Fitting a minibinder to a bacterial monooxygenase

An arginine stood on a helix of the target, a bacterial antibiotic biosynthesis monooxygenase, its positive charge right beside a greasy patch of phenylalanine, valine and methionine. Beyond that patch lay an acidic loop and strand. An 80-residue minibinder was modelled across this surface and then mutated. All structures and binding effects here were calculated, and only experiments could confirm them.

Target sequence: MNTLSSPGEPFVVEYIRYRIPPERAEDFVAAYRAAAVPLRESAHCLGYELTRCVEEADRWILRIHWTSVADHLEKFRRSTHFRDFFSHIAPFVDQIDEMQHYDVALAG

Starting binder: NKNLKGMSKPDQTVVIIEDILRRLNHKKNATMLKISYLMSGEDAEKNAKEIKDLKDLLEAVKEQVAIVKARLRAARKAAQ

The predicted pose of the binder on its target:
């Protein structure tokens, strides 16, 4: 699943906003390439996207579609998939500005 | 930081407080994920002390975030 879910499938969006020094950018993308494997393997993750801000090159967003907040926090976070995911991104977790869930109000 | 040069004193104060808040949020988020990691592992009893210490730290950090947010609101009002 390399794209976001269709509008008809229920989900919540998690935004994880990072501030990453430019000298760490290549390592950061490599870490997320590895972390994407357990995300793709999880039944609770419907899709993800890592993007870099054009205007401020040290800002990044990981956007994850979860089947629900409960599936994310009570199932994924308690799974070996989370342990694998965390192991790859651990060097960067102290750079997270925001990590919250959002309901979709409008999509196009 | 050198990005403060040329700014008014009230604007400099806002930038400084915003940086403090950002670093506190970094610590809050990292602590939350570390707690999740330790709770997802094998025997949670073996990690119980570390989990408790991190939960105590998380609460202390949340209190500091609230204090700094209030300071930021006041600093922004003063910079209007």
């Amino acid at each position: 699943m390399n794209t976001l879910s269709s509008p008809g499938e229920p989900f919540v969006v998690e935004y994880i906003r990072y501030r990453i020094p430019p000298e760490r950018a290549e390592d950061f993308v490599a870490a997320y390439r590895a972390a994407a494997v357990p995300l793709r393997e999880s039944a609770h993750c419907l899709g993800y996207e890592l993007t870099r801000c054009v205007e401020e090159a040290d800002r990044w967003i990981l956007r994850i579609h979860w089947t629900s907040v409960a599936d994310h926090l009570e199932k994924f976070r308690r799974s070996t998939h989370f342990r694998d995911f965390f192991s790859h991104i651990a060097p960067f977790v102290d750079q997270i500005d925001e990590m919250q869930h959002y309901d979709v109000a409008l999509a196009g | 930081n050198k990005n403060l040069k040329g700014m008014s004193k009230p604007d400099q104060t806002v930038v400084i407080i915003e940086d403090i808040l950002r670093r506190l949020n970094h610590k809050k988020n990292a602590t939350m994920l570390k707690i999740s990691y330790l709770m997802s592992g094998e025997d949670a009893e073996k990690n119980a002390k570390e989990i408790k210490d991190l939960k105590d730290l998380l609460e202390a950090v949340k209190e500091q975030v609230a204090i700094v947010k209030a300071r930021l609101r006041a600093a922004r009002k003063a910079a209007q």

The binder used its first helix. Its Leu33 rested on the target's Phe82, Phe86, Val93 and Met99, its His26 hydrogen-bonded to Asp97 and the backbone of Asp94, and its Tyr37 and Ser40 met that arginine, Arg83. Each mutant was compared with the reference, the best design up to that point.

The first mutant had tyrosine in place of Asn29, glycine in place of Ala30 and histidine in place of Asn47, and predicted affinity rose. Tyr29 traded a hydrogen bond to the backbone of target Ile96 for broader contact from Ile96 to Met99. Gly30 only grazed the target, His47 made no lasting contact, and binder Lys34 gained a salt bridge to target Asp94. The wider packing may have helped, though no mutation was tested alone. This became the reference.

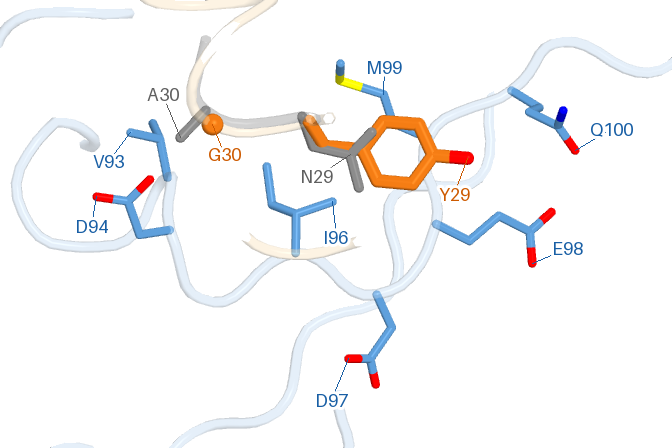
Tyrosine for Asn29 and glycine for Ala30 near target Val93 and Ile96 to Met99, with old side chains gray, new ones orange and target residues blue. Dashes in these pictures mark polar contacts in a single prediction; the description keeps to bonds found in a majority of the models.

Valine in place of Lys34, with proline in place of Ser40, was predicted to destabilize the complex greatly. The bridge from position 34 to target Asp94 and the serine's hydrogen bond to Arg83 disappeared, and the binder shifted. Proline, lacking a backbone amide hydrogen, may also have strained the helix.

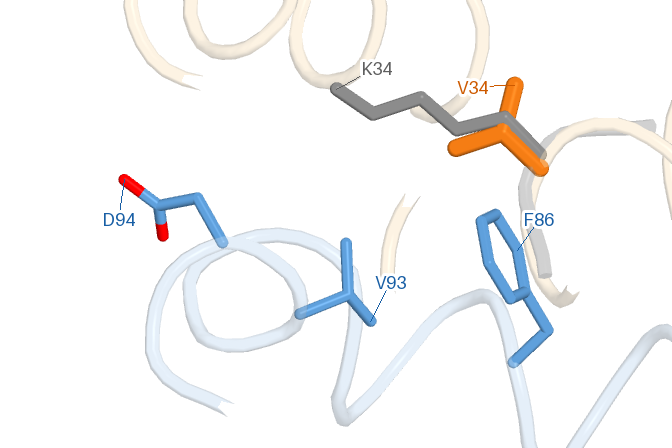
Valine for Lys34 beside target Phe86, Val93 and Asp94.

Aspartates in place of Ser36 and Gly41 were computed to be favorable. Asp36 turned a hydrogen bond with target Arg77 into a salt bridge, while Asp41 paired with Arg83, which glycine had hardly reached. Negative charge appeared to suit this arginine-rich end of the site, and both mutations entered the reference.

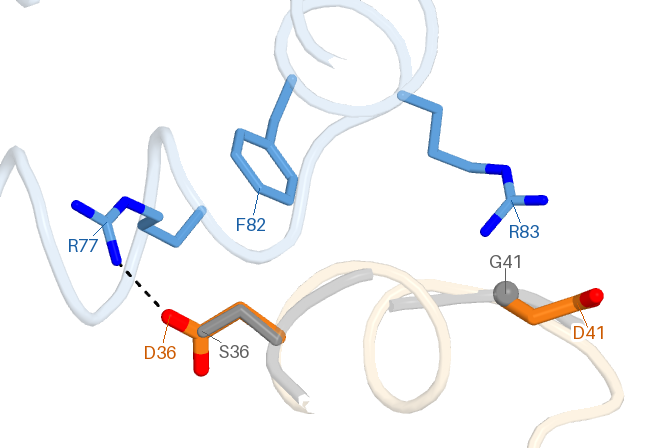
Aspartates for Ser36 and Gly41 with target Arg77, Phe82 and Arg83.

With tryptophan in place of Arg22, tyrosine in place of Asp36 and asparagine in place of Ser40, predicted affinity fell sharply. The old residues had touched target Arg19, Arg77 and Arg83, respectively. The mutant could not be placed reliably, so there were no new contacts to explain the fall.

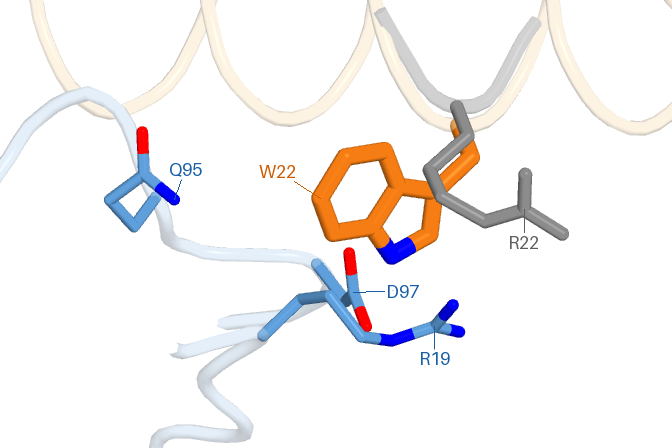
Tryptophan for Arg22, overlaid on the earlier pose near target Arg19 and Asp97.

Histidine in place of Tyr29 and methionine in place of Leu33 were predicted to be harmful. Both kept their target neighbors, and His29 even added a hydrogen bond to the Ile96 backbone. The contacts did not explain the loss, though a smaller ring and a more flexible chain might have fitted less snugly.

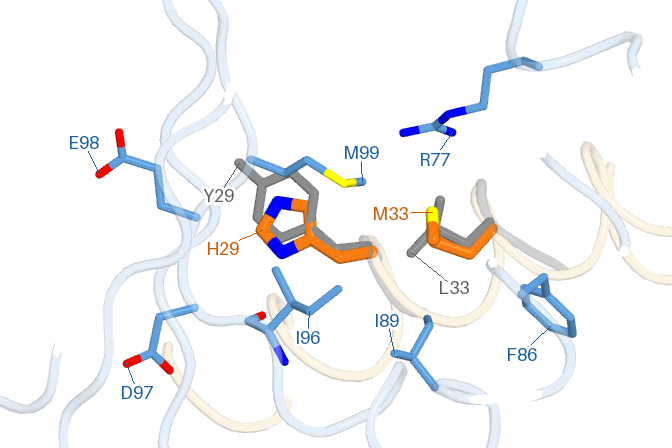
Histidine for Tyr29 and methionine for Leu33 near target Phe86, Ile96 and Met99.

A mutant with aspartate in place of Arg22, valine in place of Gly30 and tryptophan in place of Ser40 was expected to be a much weaker binder. Val30 leaned on target Val93, but Asp22 found no regular partner, and Trp40 kept Arg78 while losing Arg83. Binder His26 also lost its hydrogen bond to target Asp97, suggesting that added bulk disturbed the helix's seating.

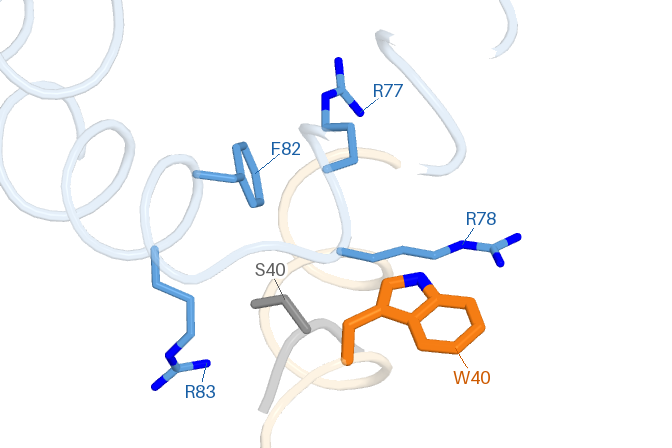
Tryptophan for Ser40 among target Arg78, Phe82 and Arg83.

Leucine in place of Arg22 and alanine in place of Leu33 were computed to be strongly unfavorable. Leu22 still touched target Arg19, but Ala33 reached only Val93, giving up Phe82, Phe86 and Met99. A methyl group was probably too small to cover the hydrophobic center.

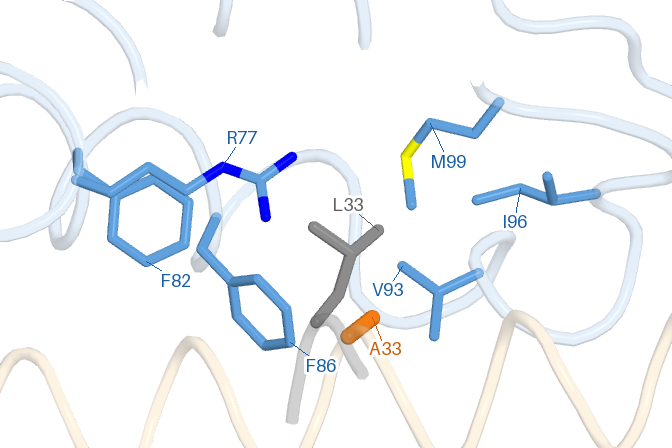
Alanine for Leu33 facing target Phe82, Phe86, Val93 and Met99.

Lysines in place of His26 and Gly30, with leucine in place of Asp41, lowered predicted affinity. The lysines formed salt bridges to target Asp97 and Asp94, respectively, but the histidine's packing vanished, as did the bridges from binder Lys34 and Asp41. The new charge pairs apparently failed to repay those losses.

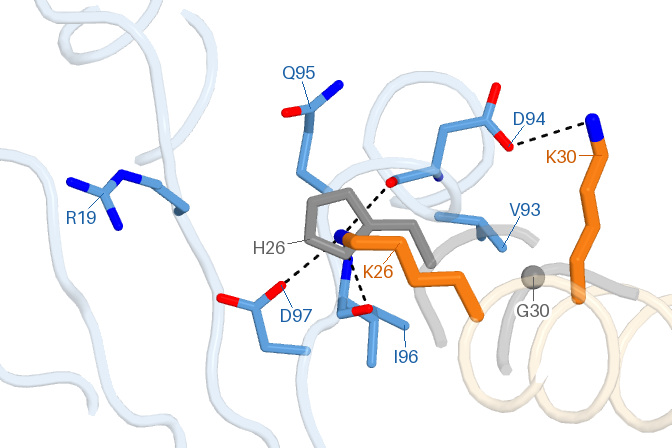
Lysines for His26 and Gly30 near target Asp94, Ile96 and Asp97.

Methionine in place of His26 and alanine in place of Asp36 were predicted to be harmless, with no gain to carry forward. Met26 gave up hydrogen bonds but lay against target Arg19 and Gln95 to Asp97. Ala36 lost target Arg77 and retained Phe82. Packing may have offset the missing polar contacts.

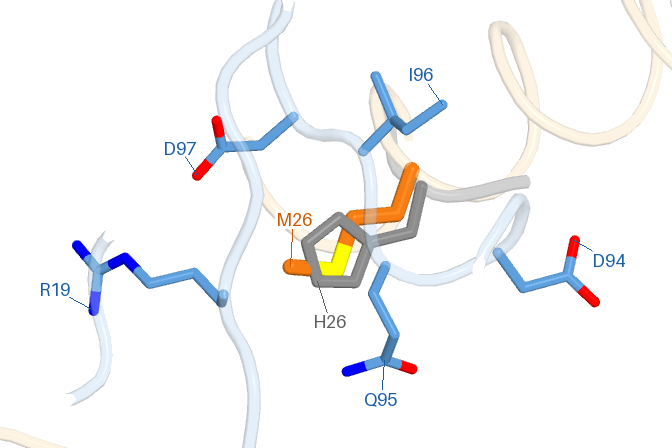
Methionine for His26 beside target Arg19 and Asp94 to Asp97.

Glutamate in place of Arg22 and tryptophan in place of His26 left predicted affinity about level, and the reference stood. Glu22 replaced a like-charge approach to target Arg19 with a salt bridge, but sat near the negative Asp97, perhaps cancelling the benefit. Trp26 preserved the histidine's packing and its hydrogen bond to Asp97.

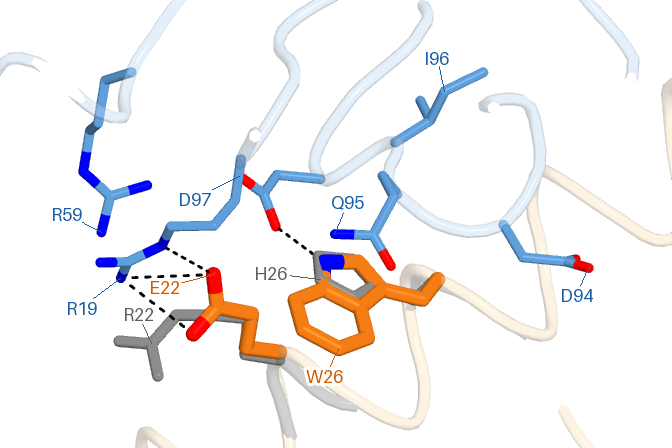
Glutamate for Arg22 and tryptophan for His26 near target Arg19, Asp94 and Asp97.

Arginine in place of Tyr29, alanine in place of Leu33 and asparagine in place of Asp36 were predicted to be very harmful. No trustworthy bound arrangement emerged. The original residues had covered the target's strand, hydrophobic patch and Arg77, so several supports were probably removed together.

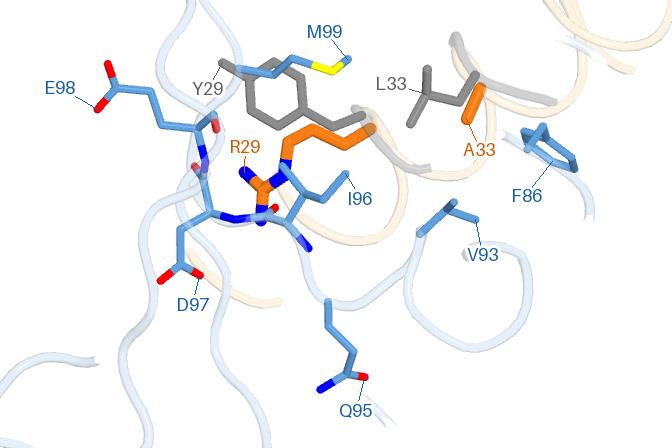
Arginine for Tyr29 and alanine for Leu33, overlaid on the earlier pose near target Phe86, Val93 and Met99.

When methionine stood in place of Tyr29 and lysine in place of Tyr37, predicted affinity dropped steeply. Met29 lost touch with target Asp97, and Lys37 left Arg83 and Phe86 for Val93 and a salt bridge with Asp94. The binder moved, possibly drawn by the lysine's attraction to the acidic loop.

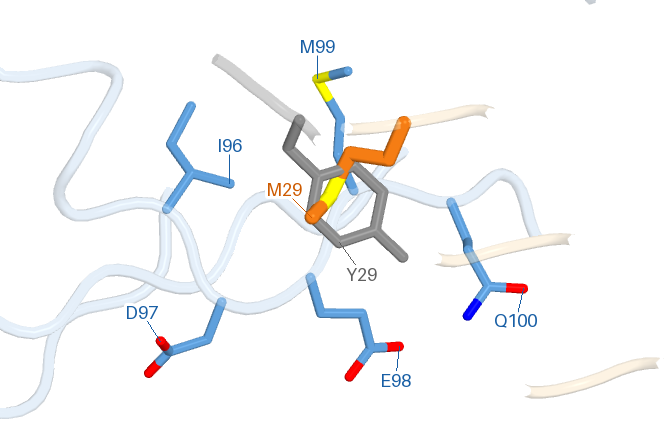
Methionine for Tyr29 along target Ile96 to Gln100.

Asparagine in place of His26, aspartate in place of Tyr37 and glutamate in place of Ser40 were computed to be roughly neutral and were not kept. Asn26 still hydrogen-bonded to target Asp97, Asp37 formed a salt bridge to Arg83 while touching Phe86, and Glu40 lay against Arg78 and Arg83. The ring at binder position 37 thus seemed replaceable when its partners stayed engaged.

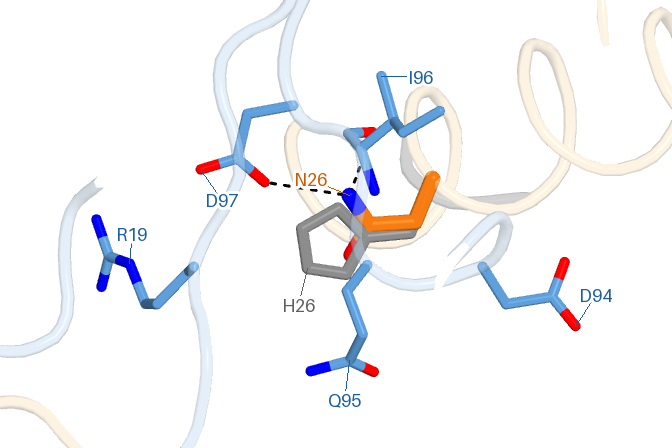
Asparagine for His26 beside target Asp94 to Asp97.

Isoleucine in place of Tyr29, tryptophan in place of Gly30 and tyrosine in place of Ser40 were predicted to destabilize the complex severely. Ile29 no longer reached target Asp97 or Glu98, and Tyr40 lost Arg83. Trp30 met target Val93, but the bridge from binder Lys34 to Asp94 broke. Large rings may have crowded positions that had held small residues.

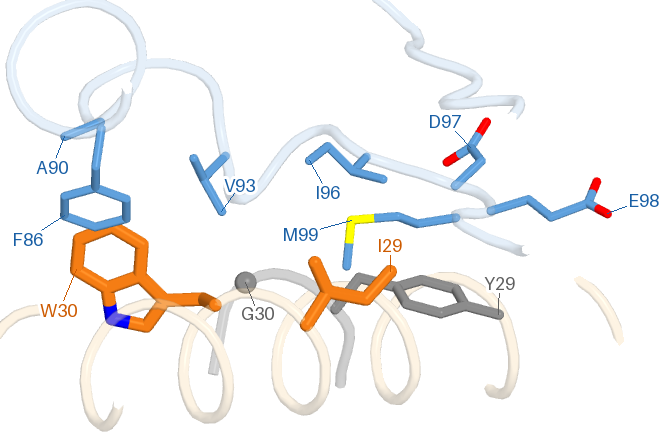
Isoleucine for Tyr29 and tryptophan for Gly30 near target Val93, Ile96 and Met99.

Leucine in place of Lys34 and glutamine in place of Tyr37 gave what was expected to be a far weaker binder. Leu34 could not pair with target Asp94, and Gln37 kept Phe86 but released Arg83. Binder Asp41 lost Arg83 too, so charge pairs disappeared on both sides of the hydrophobic patch.

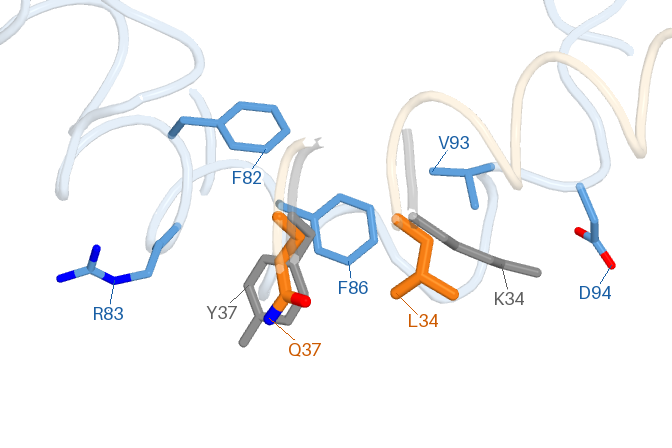
Leucine for Lys34 and glutamine for Tyr37 with target Arg83, Phe86 and Asp94.

Arginine in place of Lys34 and lysine in place of Asp53 were predicted to stabilize the complex, and both joined the reference. Arg34 maintained the salt bridge to target Asp94, while position 53, on the binder's second helix, had no persistent target contact before or after. Arginine's broader charged group or the altered overall charge might have helped, but the contacts did not settle it.

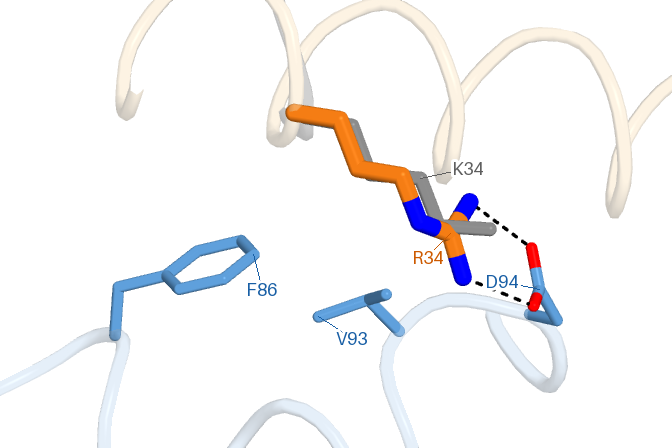
Arginine for Lys34 beside target Phe86, Val93 and Asp94.

Lysine in place of Arg22, isoleucine in place of Tyr37 and leucine in place of Met39 were computed to be unfavorable. Lys22 remained near target Arg19, and Leu39 stayed on Arg78. Ile37 nestled against target Phe82, Arg83 and Phe86 without the tyrosine's hydrogen bonds, and binder Asp41 lost its salt bridge. A looser hold on Arg83 was a plausible cause.

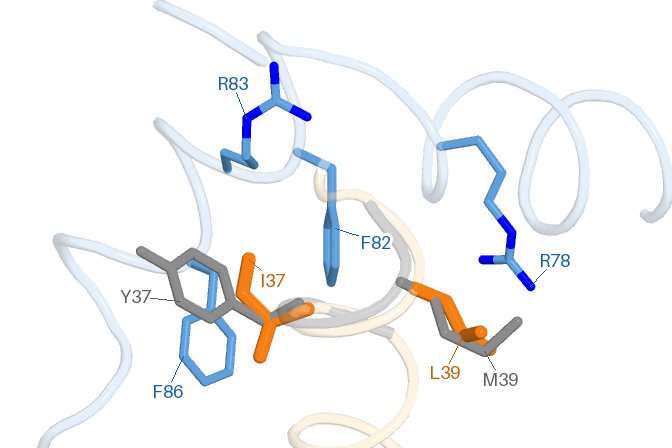
Isoleucine for Tyr37 and leucine for Met39 among target Arg78, Phe82, Arg83 and Phe86.

With histidine in place of Asn25, isoleucine in place of Tyr29 and tyrosine in place of Leu33, predicted affinity fell a long way. Position 25 lost an already faint contact, and Ile29 again covered less of the strand. Tyr33 kept the leucine's partners and added target Arg77, yet binder His26 lost packing against Asp94 and Gln95, hinting that the larger ring disturbed the fit.

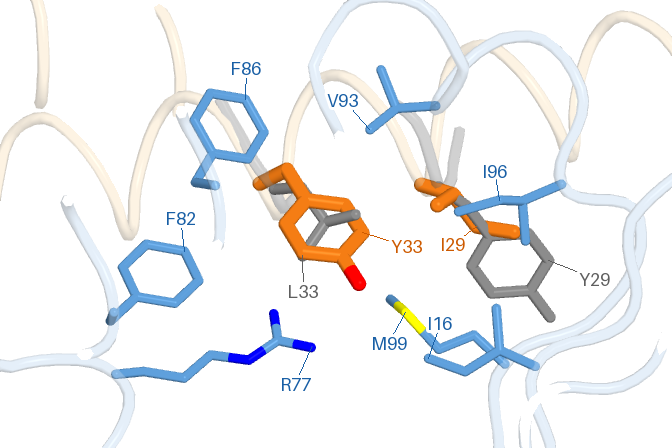
Tyrosine for Leu33 and isoleucine for Tyr29 near target Arg77, Phe82, Phe86 and Met99.

Glutamine in place of His26, histidine in place of Gly30 and tryptophan in place of Asp41 were predicted to be harmful. Gln26 kept the hydrogen bond to target Asp97 but packed less widely, and Trp41 touched Arg83 without a charge to pair with it. His30 settled on target Val93 and Asp94, perhaps displacing binder Arg34, whose salt bridge was lost.

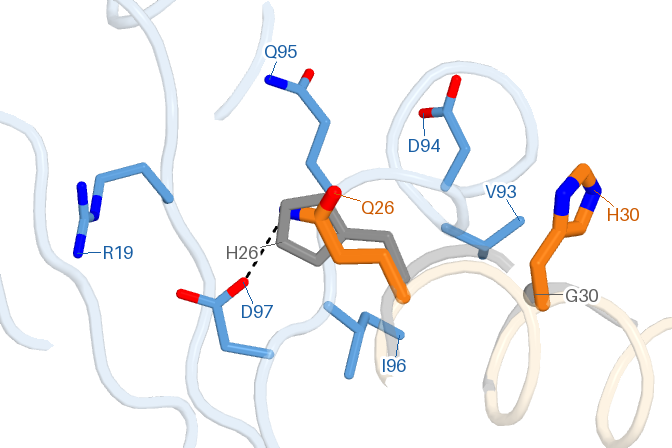
Glutamine for His26 and histidine for Gly30 near target Val93, Asp94 and Asp97.

The best design overall therefore carried Tyr29, Gly30, Arg34, Asp36, Asp41, His47 and Lys53. It had a confidently modelled interface and was expected to be a much stronger binder than the starting design.

Final binder: NKNLKGMSKPDQTVVIIEDILRRLNHKKYGTMLRIDYLMSDEDAEKHAKEIKKLKDLLEAVKEQVAIVKARLRAARKAAQ

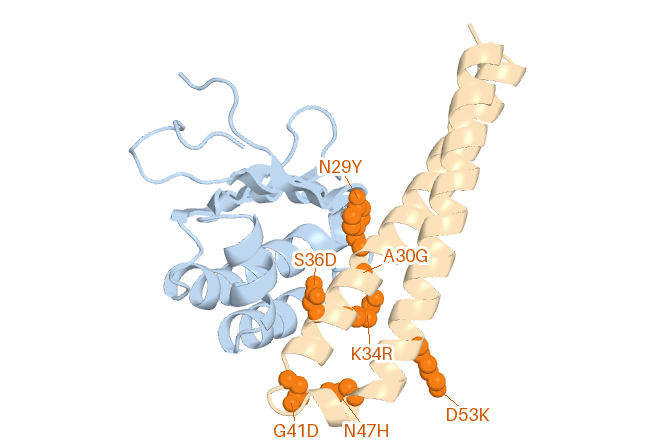
The final complex, with the target pale blue, the binder pale orange and side chains that differ from the start as orange spheres.

The predictions favored a helix with a hydrophobic center and matched charges on either side. In the center, they preferred leucine at binder position 33 against target Phe82, Phe86, Val93 and Met99, and tyrosine at 29 along the strand. On the acidic side they favored a positive residue at 34 for target Asp94, with glycine at 30. On the basic side they favored aspartates at 36 and 41 facing target Arg77, Arg78 and Arg83, serine at 40, and a polar partner for Arg83 at 37, either tyrosine or, in one combination, aspartate. Binder position 26 was more forgiving, with methionine, tryptophan and asparagine each appearing in a neutral mutant.

Because mutations came in groups, the warnings for individual positions remained inferences. The predictions went against shrinking or enlarging Leu33, replacing Tyr29, adding bulk at 30, putting proline or an aromatic ring at 40, and giving up the salt bridges to the target's Asp94 and Arg83.